# Substitutions in a nanobody against an archaeal cyclophilin-like domain

The target was an archaeal cyclophilin TM1367-like domain-containing protein, possibly a single domain of it, and the binder was a 120-residue nanobody. All structures were modelled, and every verdict on binding is a prediction from those models, not a measurement.

Target sequence: MRTMRIRITVEGKGHATGELDDRNPESARRIYDSLPIEGRALLWMEEVYFDIPLDLDYENPSDSASPGDISYWPPGYALCIFFGSTQPYSPVNHIGRITKNLELFFSVDEGDRIIIEREE

Starting design: DVQLVESGGGLVQPGGSLRLSCAASGDISGIQAVGWYRQAPGKQRELVATIFDDGRTNYADSVKGRFTISRDNAKNTVYLQMNSLRPEDTAVYYCNAQALTGGGFHRNYWGQGTLVTVSS

Residues are numbered sequentially along each chain, without an antibody numbering scheme.

The starting design sat over target Trp44, at the end of a strand, and the adjoining loop residue Met45. Binder Gln32 and Ala33 in CDR1, Phe52 in CDR2, and Gln98 and His106 in CDR3 surrounded the tryptophan, while binder Tyr37, Leu47, Thr50 and Gln98 met the methionine. CDR2 also hydrogen-bonded to the target loop from Ser85 to Tyr89. A script chose the substitutions, applying each set to the running best.

## Phe105Lys, His106Phe and Asn108Gln

Grafting Phe105Lys, His106Phe and Asn108Gln onto the starting design improved its predicted grip. In CDR3, binder His106 had touched target Trp44 and hydrogen-bonded to target Tyr49. The phenylalanine lay against target Trp44, Trp73 and Tyr89 and bonded to Tyr49 through its backbone, plausibly a better match for this aromatic patch. Binder Lys105 reached target Leu42, where Phe105 had made no lasting contact. Binder Gln108 kept the bond to target Glu110 but lost the one to Leu43. No single substitution could be credited, and all three were carried forward.

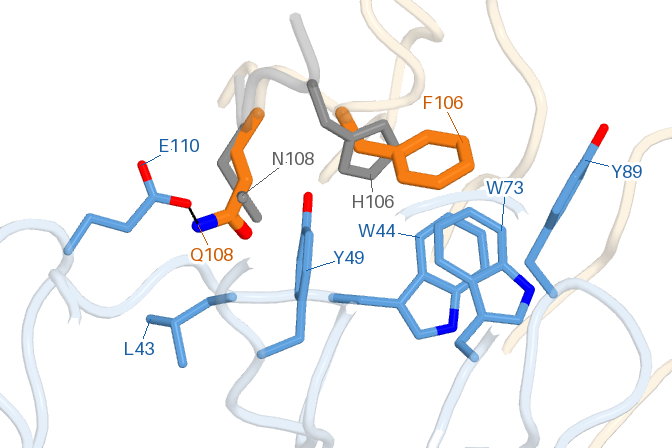
His106Phe and Asn108Gln are shown near target Trp44, Tyr49, Trp73, Tyr89 and Glu110, with old side chains gray, new ones orange and target residues blue. In every panel, a dashed line is a polar contact in that particular model; the description keeps to bonds found in a majority of the models.

## Gln32Phe, Gly35Met and Asn96Phe

The Gln32Phe, Gly35Met and Asn96Phe mutant looked like a far worse binder in the prediction, which could not place it reliably. Binder Gln32 had hydrogen-bonded to target Tyr89, and Gly35 and Asn96 had grazed target Met45. Three larger side chains may have crowded the interface.

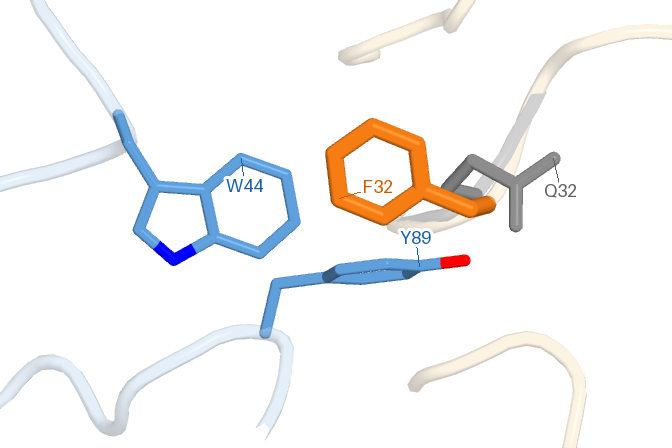
Gln32Phe is overlaid on the earlier pose beside target Trp44 and Tyr89.

## Gly35Ser, Phe52Leu, Asn96Ala and Lys105Arg

The mutant carrying Gly35Ser, Phe52Leu, Asn96Ala and Lys105Arg showed greatly reduced predicted binding. Binder Leu52 gave up the phenylalanine's contacts with target Trp44 and Gln87, and Ala96 lost touch with target Met45. Yet binder Ser35 now rested on that methionine, and Arg105 added a salt bridge to target Asp51. These mixed changes did not explain so large a drop.

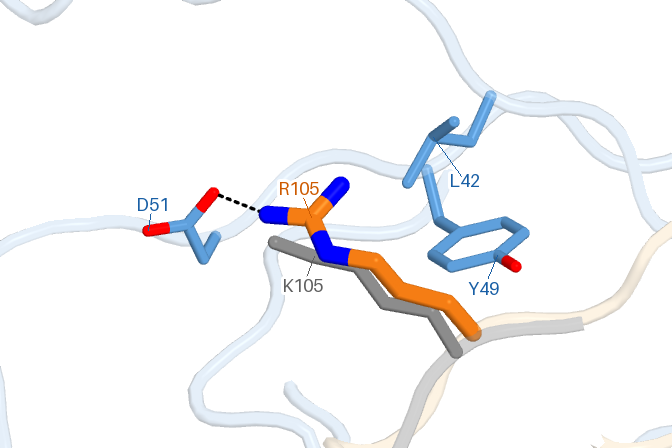
Lys105Arg is shown with target Leu42, Tyr49 and Asp51.

## Val34Phe, Phe52Gln, Arg56Tyr and Gly104Leu

Together, Val34Phe, Phe52Gln, Arg56Tyr and Gly104Leu seemed to diminish predicted affinity sharply. Binder Tyr56 lost the arginine's hydrogen bonds to the backbone of target Pro88 and Tyr89, Gln52 kept target Trp44 but not Gln87, and Phe34 made no stable contact. Binder Tyr37 and Leu47 also left target Met45. These losses apparently outweighed the new packing of binder Leu104 against target Trp73 and Pro75.

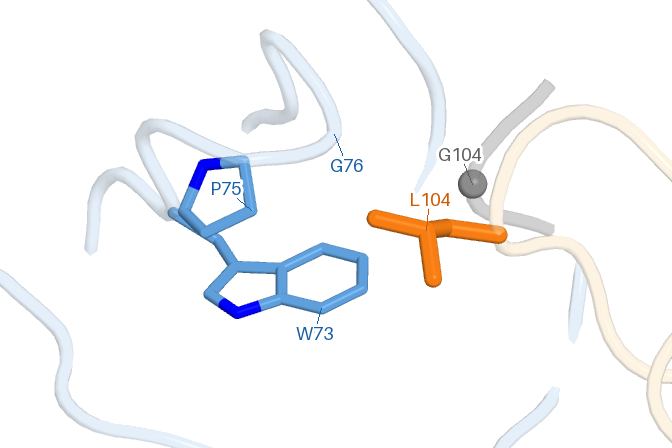
Gly104Leu is shown with target Trp73, Pro75 and Gly76.

## Thr50Lys, Asn96Tyr, Gln98Val and Lys105Gly

Once Thr50Lys, Asn96Tyr, Gln98Val and Lys105Gly were introduced, the nanobody was predicted to bind far more weakly, with no dependable placement. Binder positions 50, 96 and 98 had all bordered target Met45, so charge and bulk may have suited that nonpolar side chain poorly. Glycine also removed the binder side chain that had reached target Leu42.

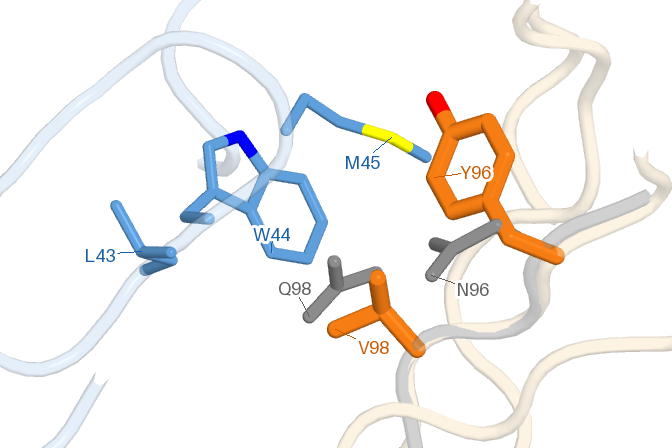
Gln98Val and Asn96Tyr are overlaid on the earlier pose near target Leu43, Trp44 and Met45.

## Ala33Lys, Arg56Asn, Gln98Leu and Phe106Leu

Adding Ala33Lys, Arg56Asn, Gln98Leu and Phe106Leu greatly loosened the modelled grip and left the binding mode uncertain. Binder Ala33, Gln98 and Phe106 had all touched target Trp44, and Arg56 had held the target backbone at Pro88 and Tyr89. Disturbing so much around the tryptophan was a plausible cause.

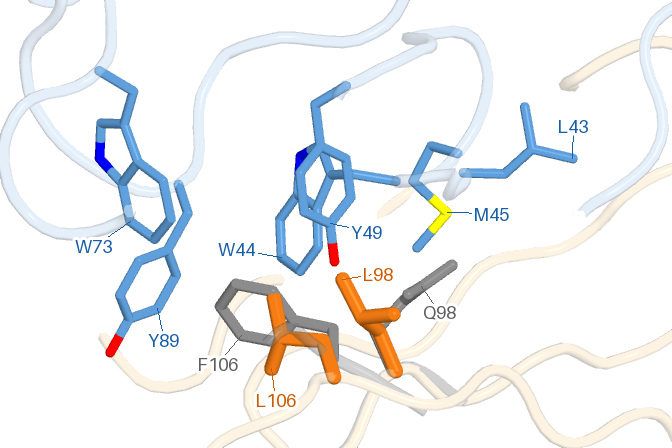
Phe106Leu and Gln98Leu are overlaid on the earlier pose near target Trp44, Met45, Trp73 and Tyr89.

## Gly35Glu, Arg56Leu, Asn96Leu and Lys105Arg

The Gly35Glu, Arg56Leu, Asn96Leu and Lys105Arg mutant looked like a much poorer binder in the model, which found no convincing arrangement. Leucine cannot donate the side-chain hydrogen bonds that binder Arg56 had made, and binder Glu35 may have buried a charge beside target Met45.

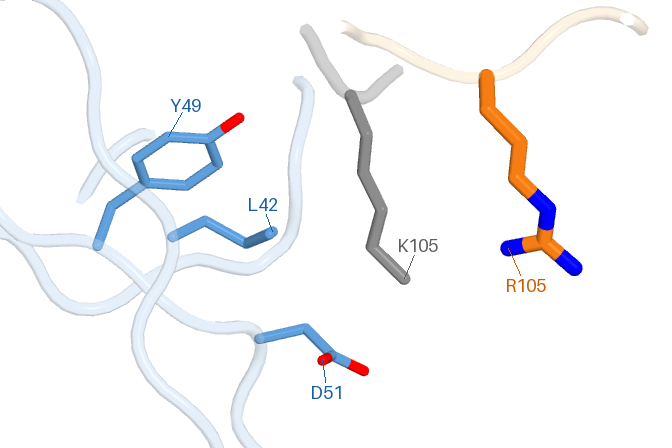
Lys105Arg is overlaid on the earlier pose near target Leu42, Tyr49 and Asp51.

## Phe52Tyr

The Phe52Tyr mutant showed essentially unchanged predicted binding and was not kept. The binder's tyrosine retained target Trp44 and Gln87, reached Met45 and hydrogen-bonded to the Gln87 backbone. In the framework, however, binder Tyr37 left target Met45, and Leu47 lost its bond to target Glu46 and its contact with Thr86. Gains and losses may have cancelled.

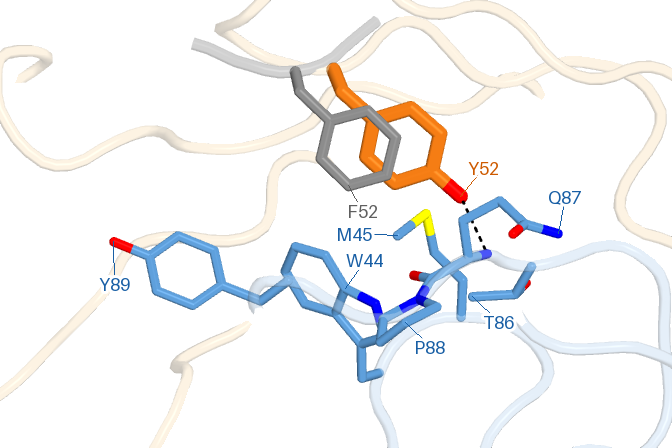
Phe52Tyr is shown with target Trp44, Met45, Gln87 and Tyr89.

## Gly104Asp

Gly104Asp seemed to leave predicted affinity intact, and the running best stood. Binder Gly104 had brushed target Trp73 and Gly76, whereas the aspartate settled against Gly76 without a salt bridge or hydrogen bond. This edge of the site apparently tolerated a charge without rewarding it.

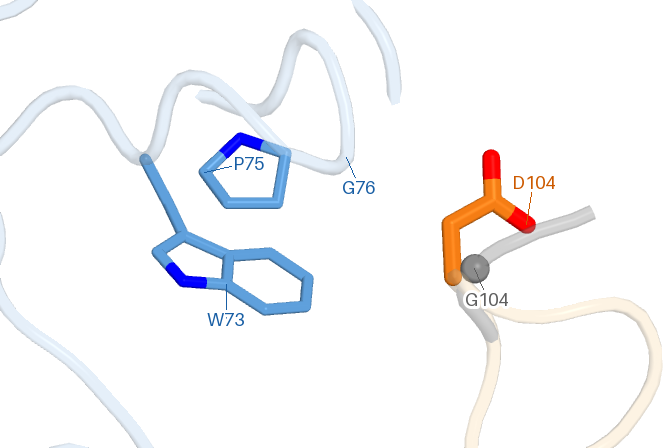
Gly104Asp is shown with target Trp73, Pro75 and Gly76.

## Ala33Asp, Asp53Arg, Arg56Ile and Phe106Leu

With Ala33Asp, Asp53Arg, Arg56Ile and Phe106Leu in place, the nanobody became a far weaker predicted binder that could not be positioned reliably. The set put a charge where binder Ala33 had touched target Trp44, and removed both the hydrogen-bonding group of binder Arg56 and the ring of Phe106. Any of these could have contributed. Binder Asp53 had held no steady contact in the running best.

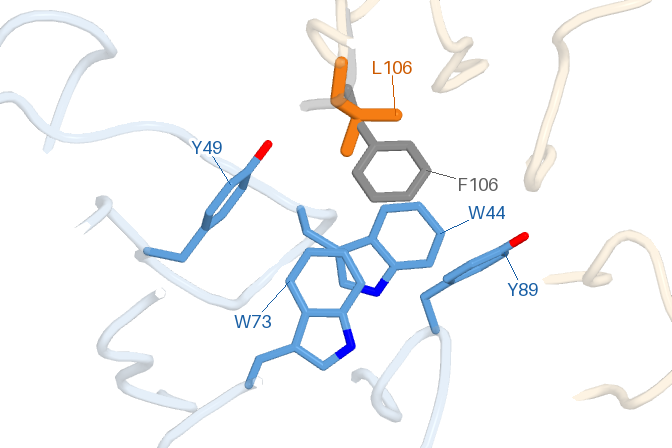
Phe106Leu is overlaid on the earlier pose among target Trp44, Tyr49, Trp73 and Tyr89.

## Gln32Ala

Grafting Gln32Ala onto the running best improved its predicted grip, and the substitution was carried forward. Binder Gln32 had touched and hydrogen-bonded to target Tyr89. Alanine gave up that bond but nestled against both target Trp44 and Tyr89, while binder Phe52 regained contact with Tyr89 and Asp53 recovered its hydrogen bond to it. The small methyl group probably let CDR2 close around the tyrosine.

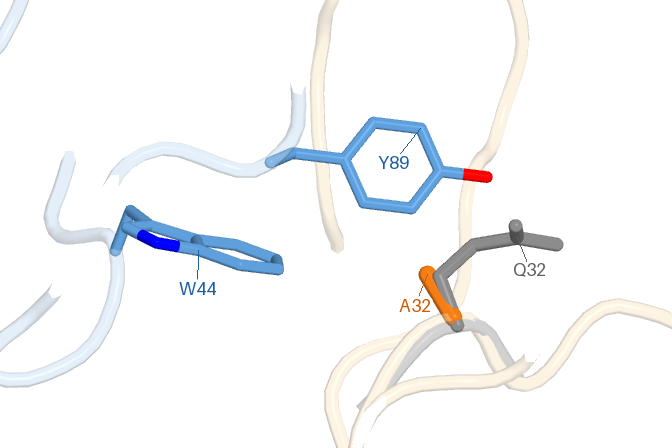
Gln32Ala is shown with target Trp44 and Tyr89.

## Phe52Leu

The Phe52Leu mutant looked like neither a better nor a worse binder in the prediction and was set aside. The binder's leucine kept target Trp44 but lost Gln87 and Tyr89, and a few framework and CDR2 contacts went too. Nonpolar cover for the tryptophan seemed sufficient here, suggesting that this substitution alone did not account for the earlier drop in which it took part.

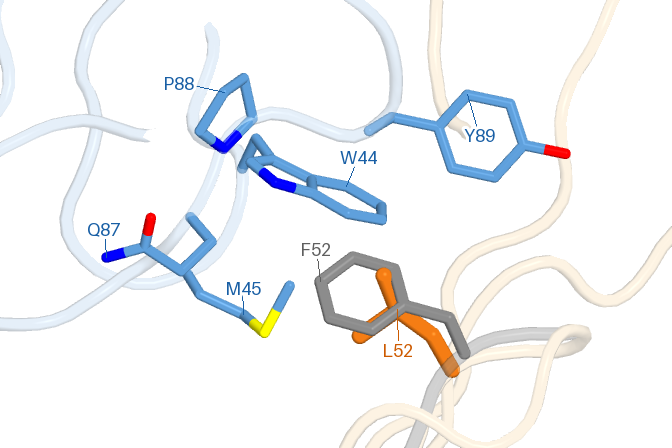
Phe52Leu is shown with target Trp44, Met45, Gln87 and Tyr89.

## Ala32Asp, Phe52Leu, Gln98Leu and Phe106His

The mutant combining Ala32Asp, Phe52Leu, Gln98Leu and Phe106His showed far lower predicted binding and no trustworthy placement. All four binder positions had touched target Trp44. Since Leu52 alone was tolerated, suspicion fell on the other three, including the charge introduced beside target Trp44 and Tyr89.

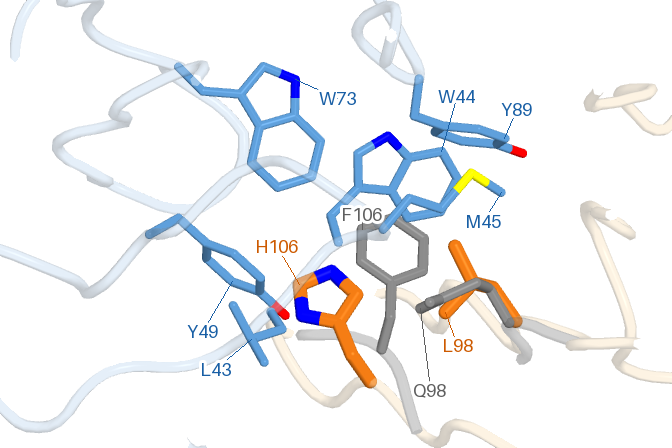
Phe106His and Gln98Leu are overlaid on the earlier pose near target Trp44, Met45, Tyr49 and Tyr89.

## Gly30Ser, Phe52Tyr, Asn96Met and Gly104Asn

Gly30Ser, Phe52Tyr, Asn96Met and Gly104Asn together seemed to enhance predicted affinity, and all were carried forward. Binder Asn104 lay against target Trp73 and Pro75, which glycine had only skimmed, and hydrogen-bonded to the Pro75 backbone. Binder Tyr52 left target Tyr89 but again reached Met45 and bonded to the Gln87 backbone. Binder Met96 just grazed target Met45, and Ser30 made no lasting contact.

Nearby, binder Gln98 gained hydrogen bonds to the backbone of target Leu43 and Met45, although some framework contacts were lost. The added backbone bonds may explain the gain, but Phe52Tyr alone had been neutral earlier and no substitution could be singled out.

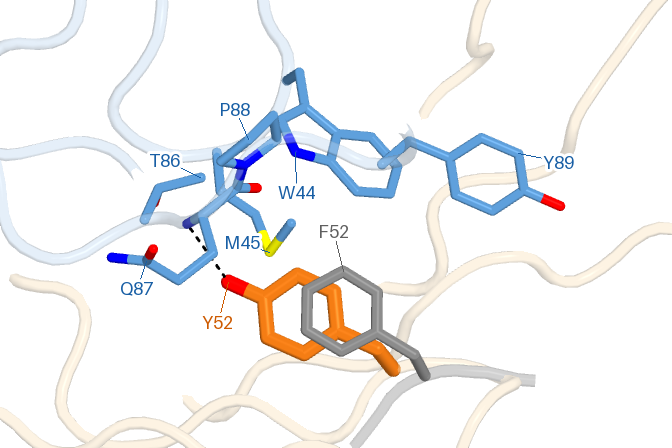
Phe52Tyr is shown with target Trp44, Met45 and the loop from Thr86 to Tyr89.

## Gln98Arg

Once Gln98Arg was introduced, the nanobody became a far weaker predicted binder, with no reliable pose. Binder Gln98 had rested on target Trp44 while bonding to the backbone on either side of it. A neutral amide can both donate and accept hydrogen bonds, whereas the longer, charged arginine side chain only donates and probably did not fit.

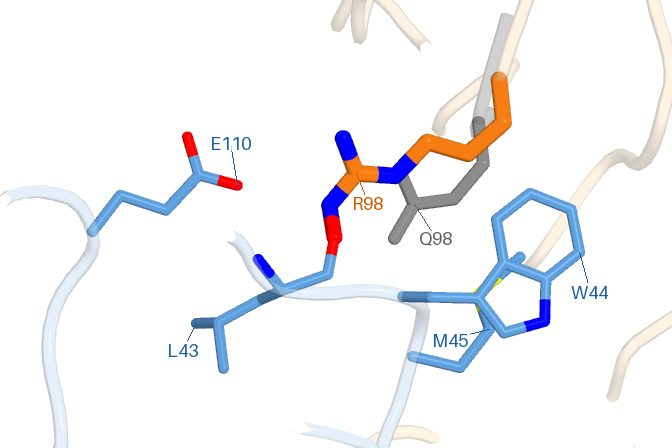
Gln98Arg is shown with target Leu43, Trp44, Met45 and Glu110.

## Thr50Leu, Leu100Arg and Phe106Leu

Adding Thr50Leu, Leu100Arg and Phe106Leu severely loosened the predicted grip and left the placement unresolved. Binder Thr50 had touched target Met45, Leu100 had touched target Tyr89, and Phe106 had met target Trp44, Tyr49, Trp73 and Tyr89. Losing the ring while adding a charge may have spoiled the fit to that aromatic patch.

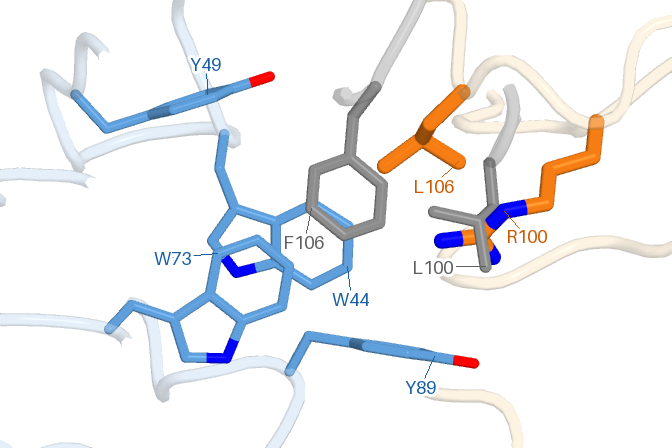
Phe106Leu and Leu100Arg are overlaid on the earlier pose near target Trp44, Tyr49, Trp73 and Tyr89.

## Ala33Val, Asp53Thr and Phe106Tyr

The Ala33Val, Asp53Thr and Phe106Tyr mutant looked like a far worse binder in the model. Binder Val33 kept the alanine's contacts with target Trp44 and Met45, but Thr53 lost the aspartate's hydrogen bond and packing with target Tyr89. Binder Tyr106 kept its backbone bond yet no longer lay against target Tyr49 or Trp73. Either loss could have mattered.

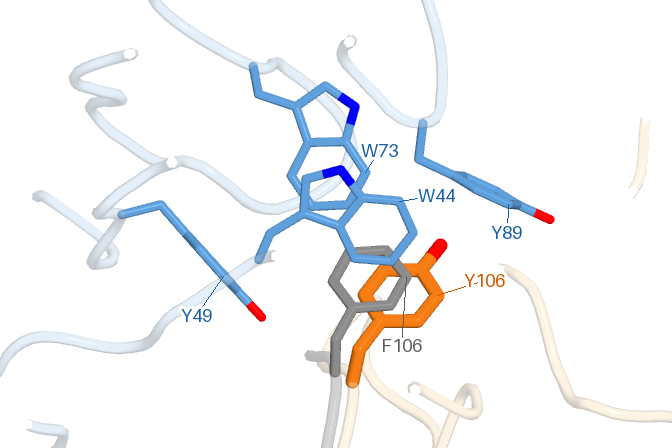
Phe106Tyr is shown with target Trp44, Tyr49, Trp73 and Tyr89.

## Ala32Glu

The Ala32Glu mutant showed reduced predicted binding. The glutamate still touched target Trp44 and Tyr89, but binder Asp53 lost its hold on Tyr89 and Leu47 left target Met45. Glutamine here had also coincided with a disengaged Asp53 just before Gln32Ala, so a longer side chain probably hindered it, perhaps now with repulsion between the two acids.

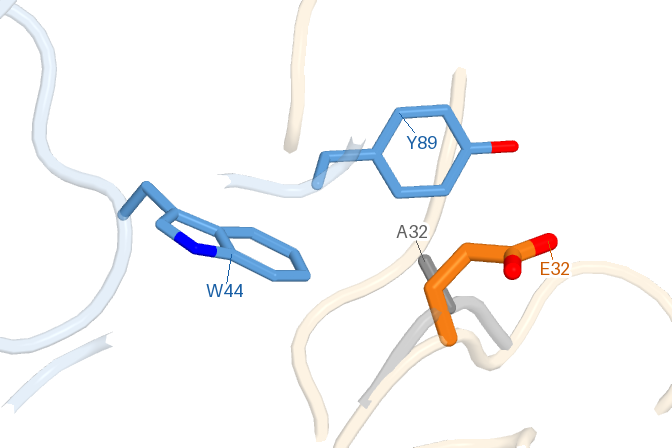
Ala32Glu is shown with target Trp44 and Tyr89.

## Asn104Tyr, Lys105Val and Phe106Val

Asn104Tyr, Lys105Val and Phe106Val seemed to diminish predicted affinity greatly. Binder Val106 kept only target Trp44, and Val105 lost target Leu42. Binder Tyr104 touched target Trp73 and Gly76 and bonded through its backbone to Tyr49, but gave up Pro75. It apparently could not make up for the shortened side chains beside it.

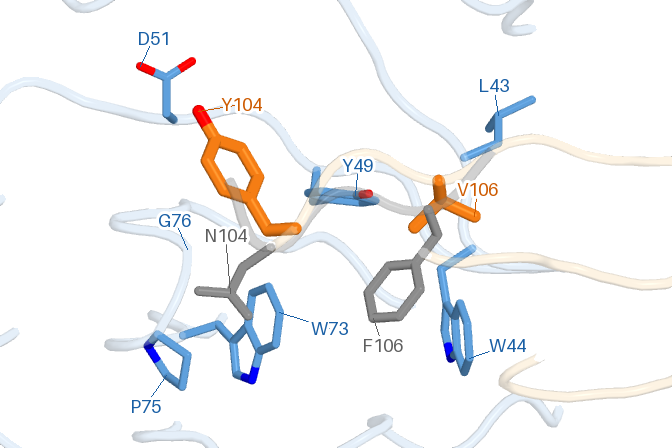
Phe106Val and Asn104Tyr are shown with target Trp44, Tyr49, Trp73, Pro75 and Gly76.

## The final design

The best design overall carried Gly30Ser, Gln32Ala, Phe52Tyr, Asn96Met, Gly104Asn, Phe105Lys, His106Phe and Asn108Gln. It was predicted to bind far better than the start, and its interface was modelled with confidence.

Final sequence: DVQLVESGGGLVQPGGSLRLSCAASGDISSIAAVGWYRQAPGKQRELVATIYDDGRTNYADSVKGRFTISRDNAKNTVYLQMNSLRPEDTAVYYCMAQALTGGNKFRQYWGQGTLVTVSS

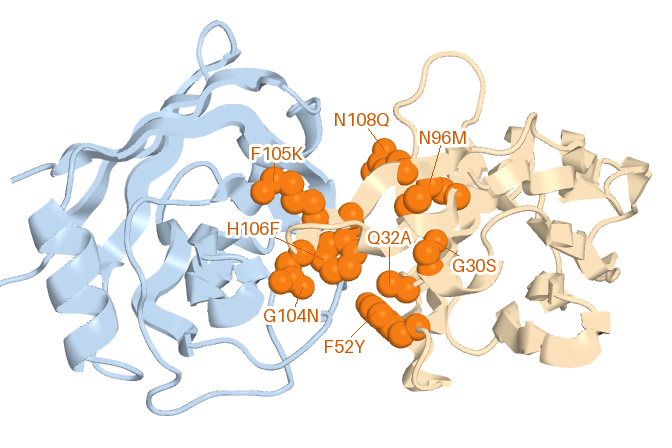
The final complex is shown with the target pale blue, the binder pale orange and the side chains that differ from the start as orange spheres.

## What the predictions favor for this target

The predictions favored close, largely nonpolar cover for target Trp44, Met45 and Tyr89, supported by hydrogen bonds to the target backbone. The clearest single-substitution evidence was for a small side chain, alanine, at binder position 32 and for glutamine over arginine at 98. Position 52 accepted phenylalanine, tyrosine or leucine against target Trp44.

Evidence from combined substitutions favored binder Phe106 among the target's aromatic rings, Arg56 on the backbone of target Pro88 and Tyr89, and Asp53 bonded to target Tyr89. Every mutant replacing one of these fared far worse, though always alongside other changes. Binder Ala33, Leu47, Thr50, Leu100 and Lys105 completed the packing, and Asn104 offered a backbone bond to target Pro75 at a more tolerant edge.

The predictions argued against charge or added length at binder positions 32 and 98 and, less certainly, against charge at 33, bulk at 35 and 50, or replacing Phe106. A new contact, even a salt bridge, did not by itself signal better predicted binding when contacts elsewhere were lost.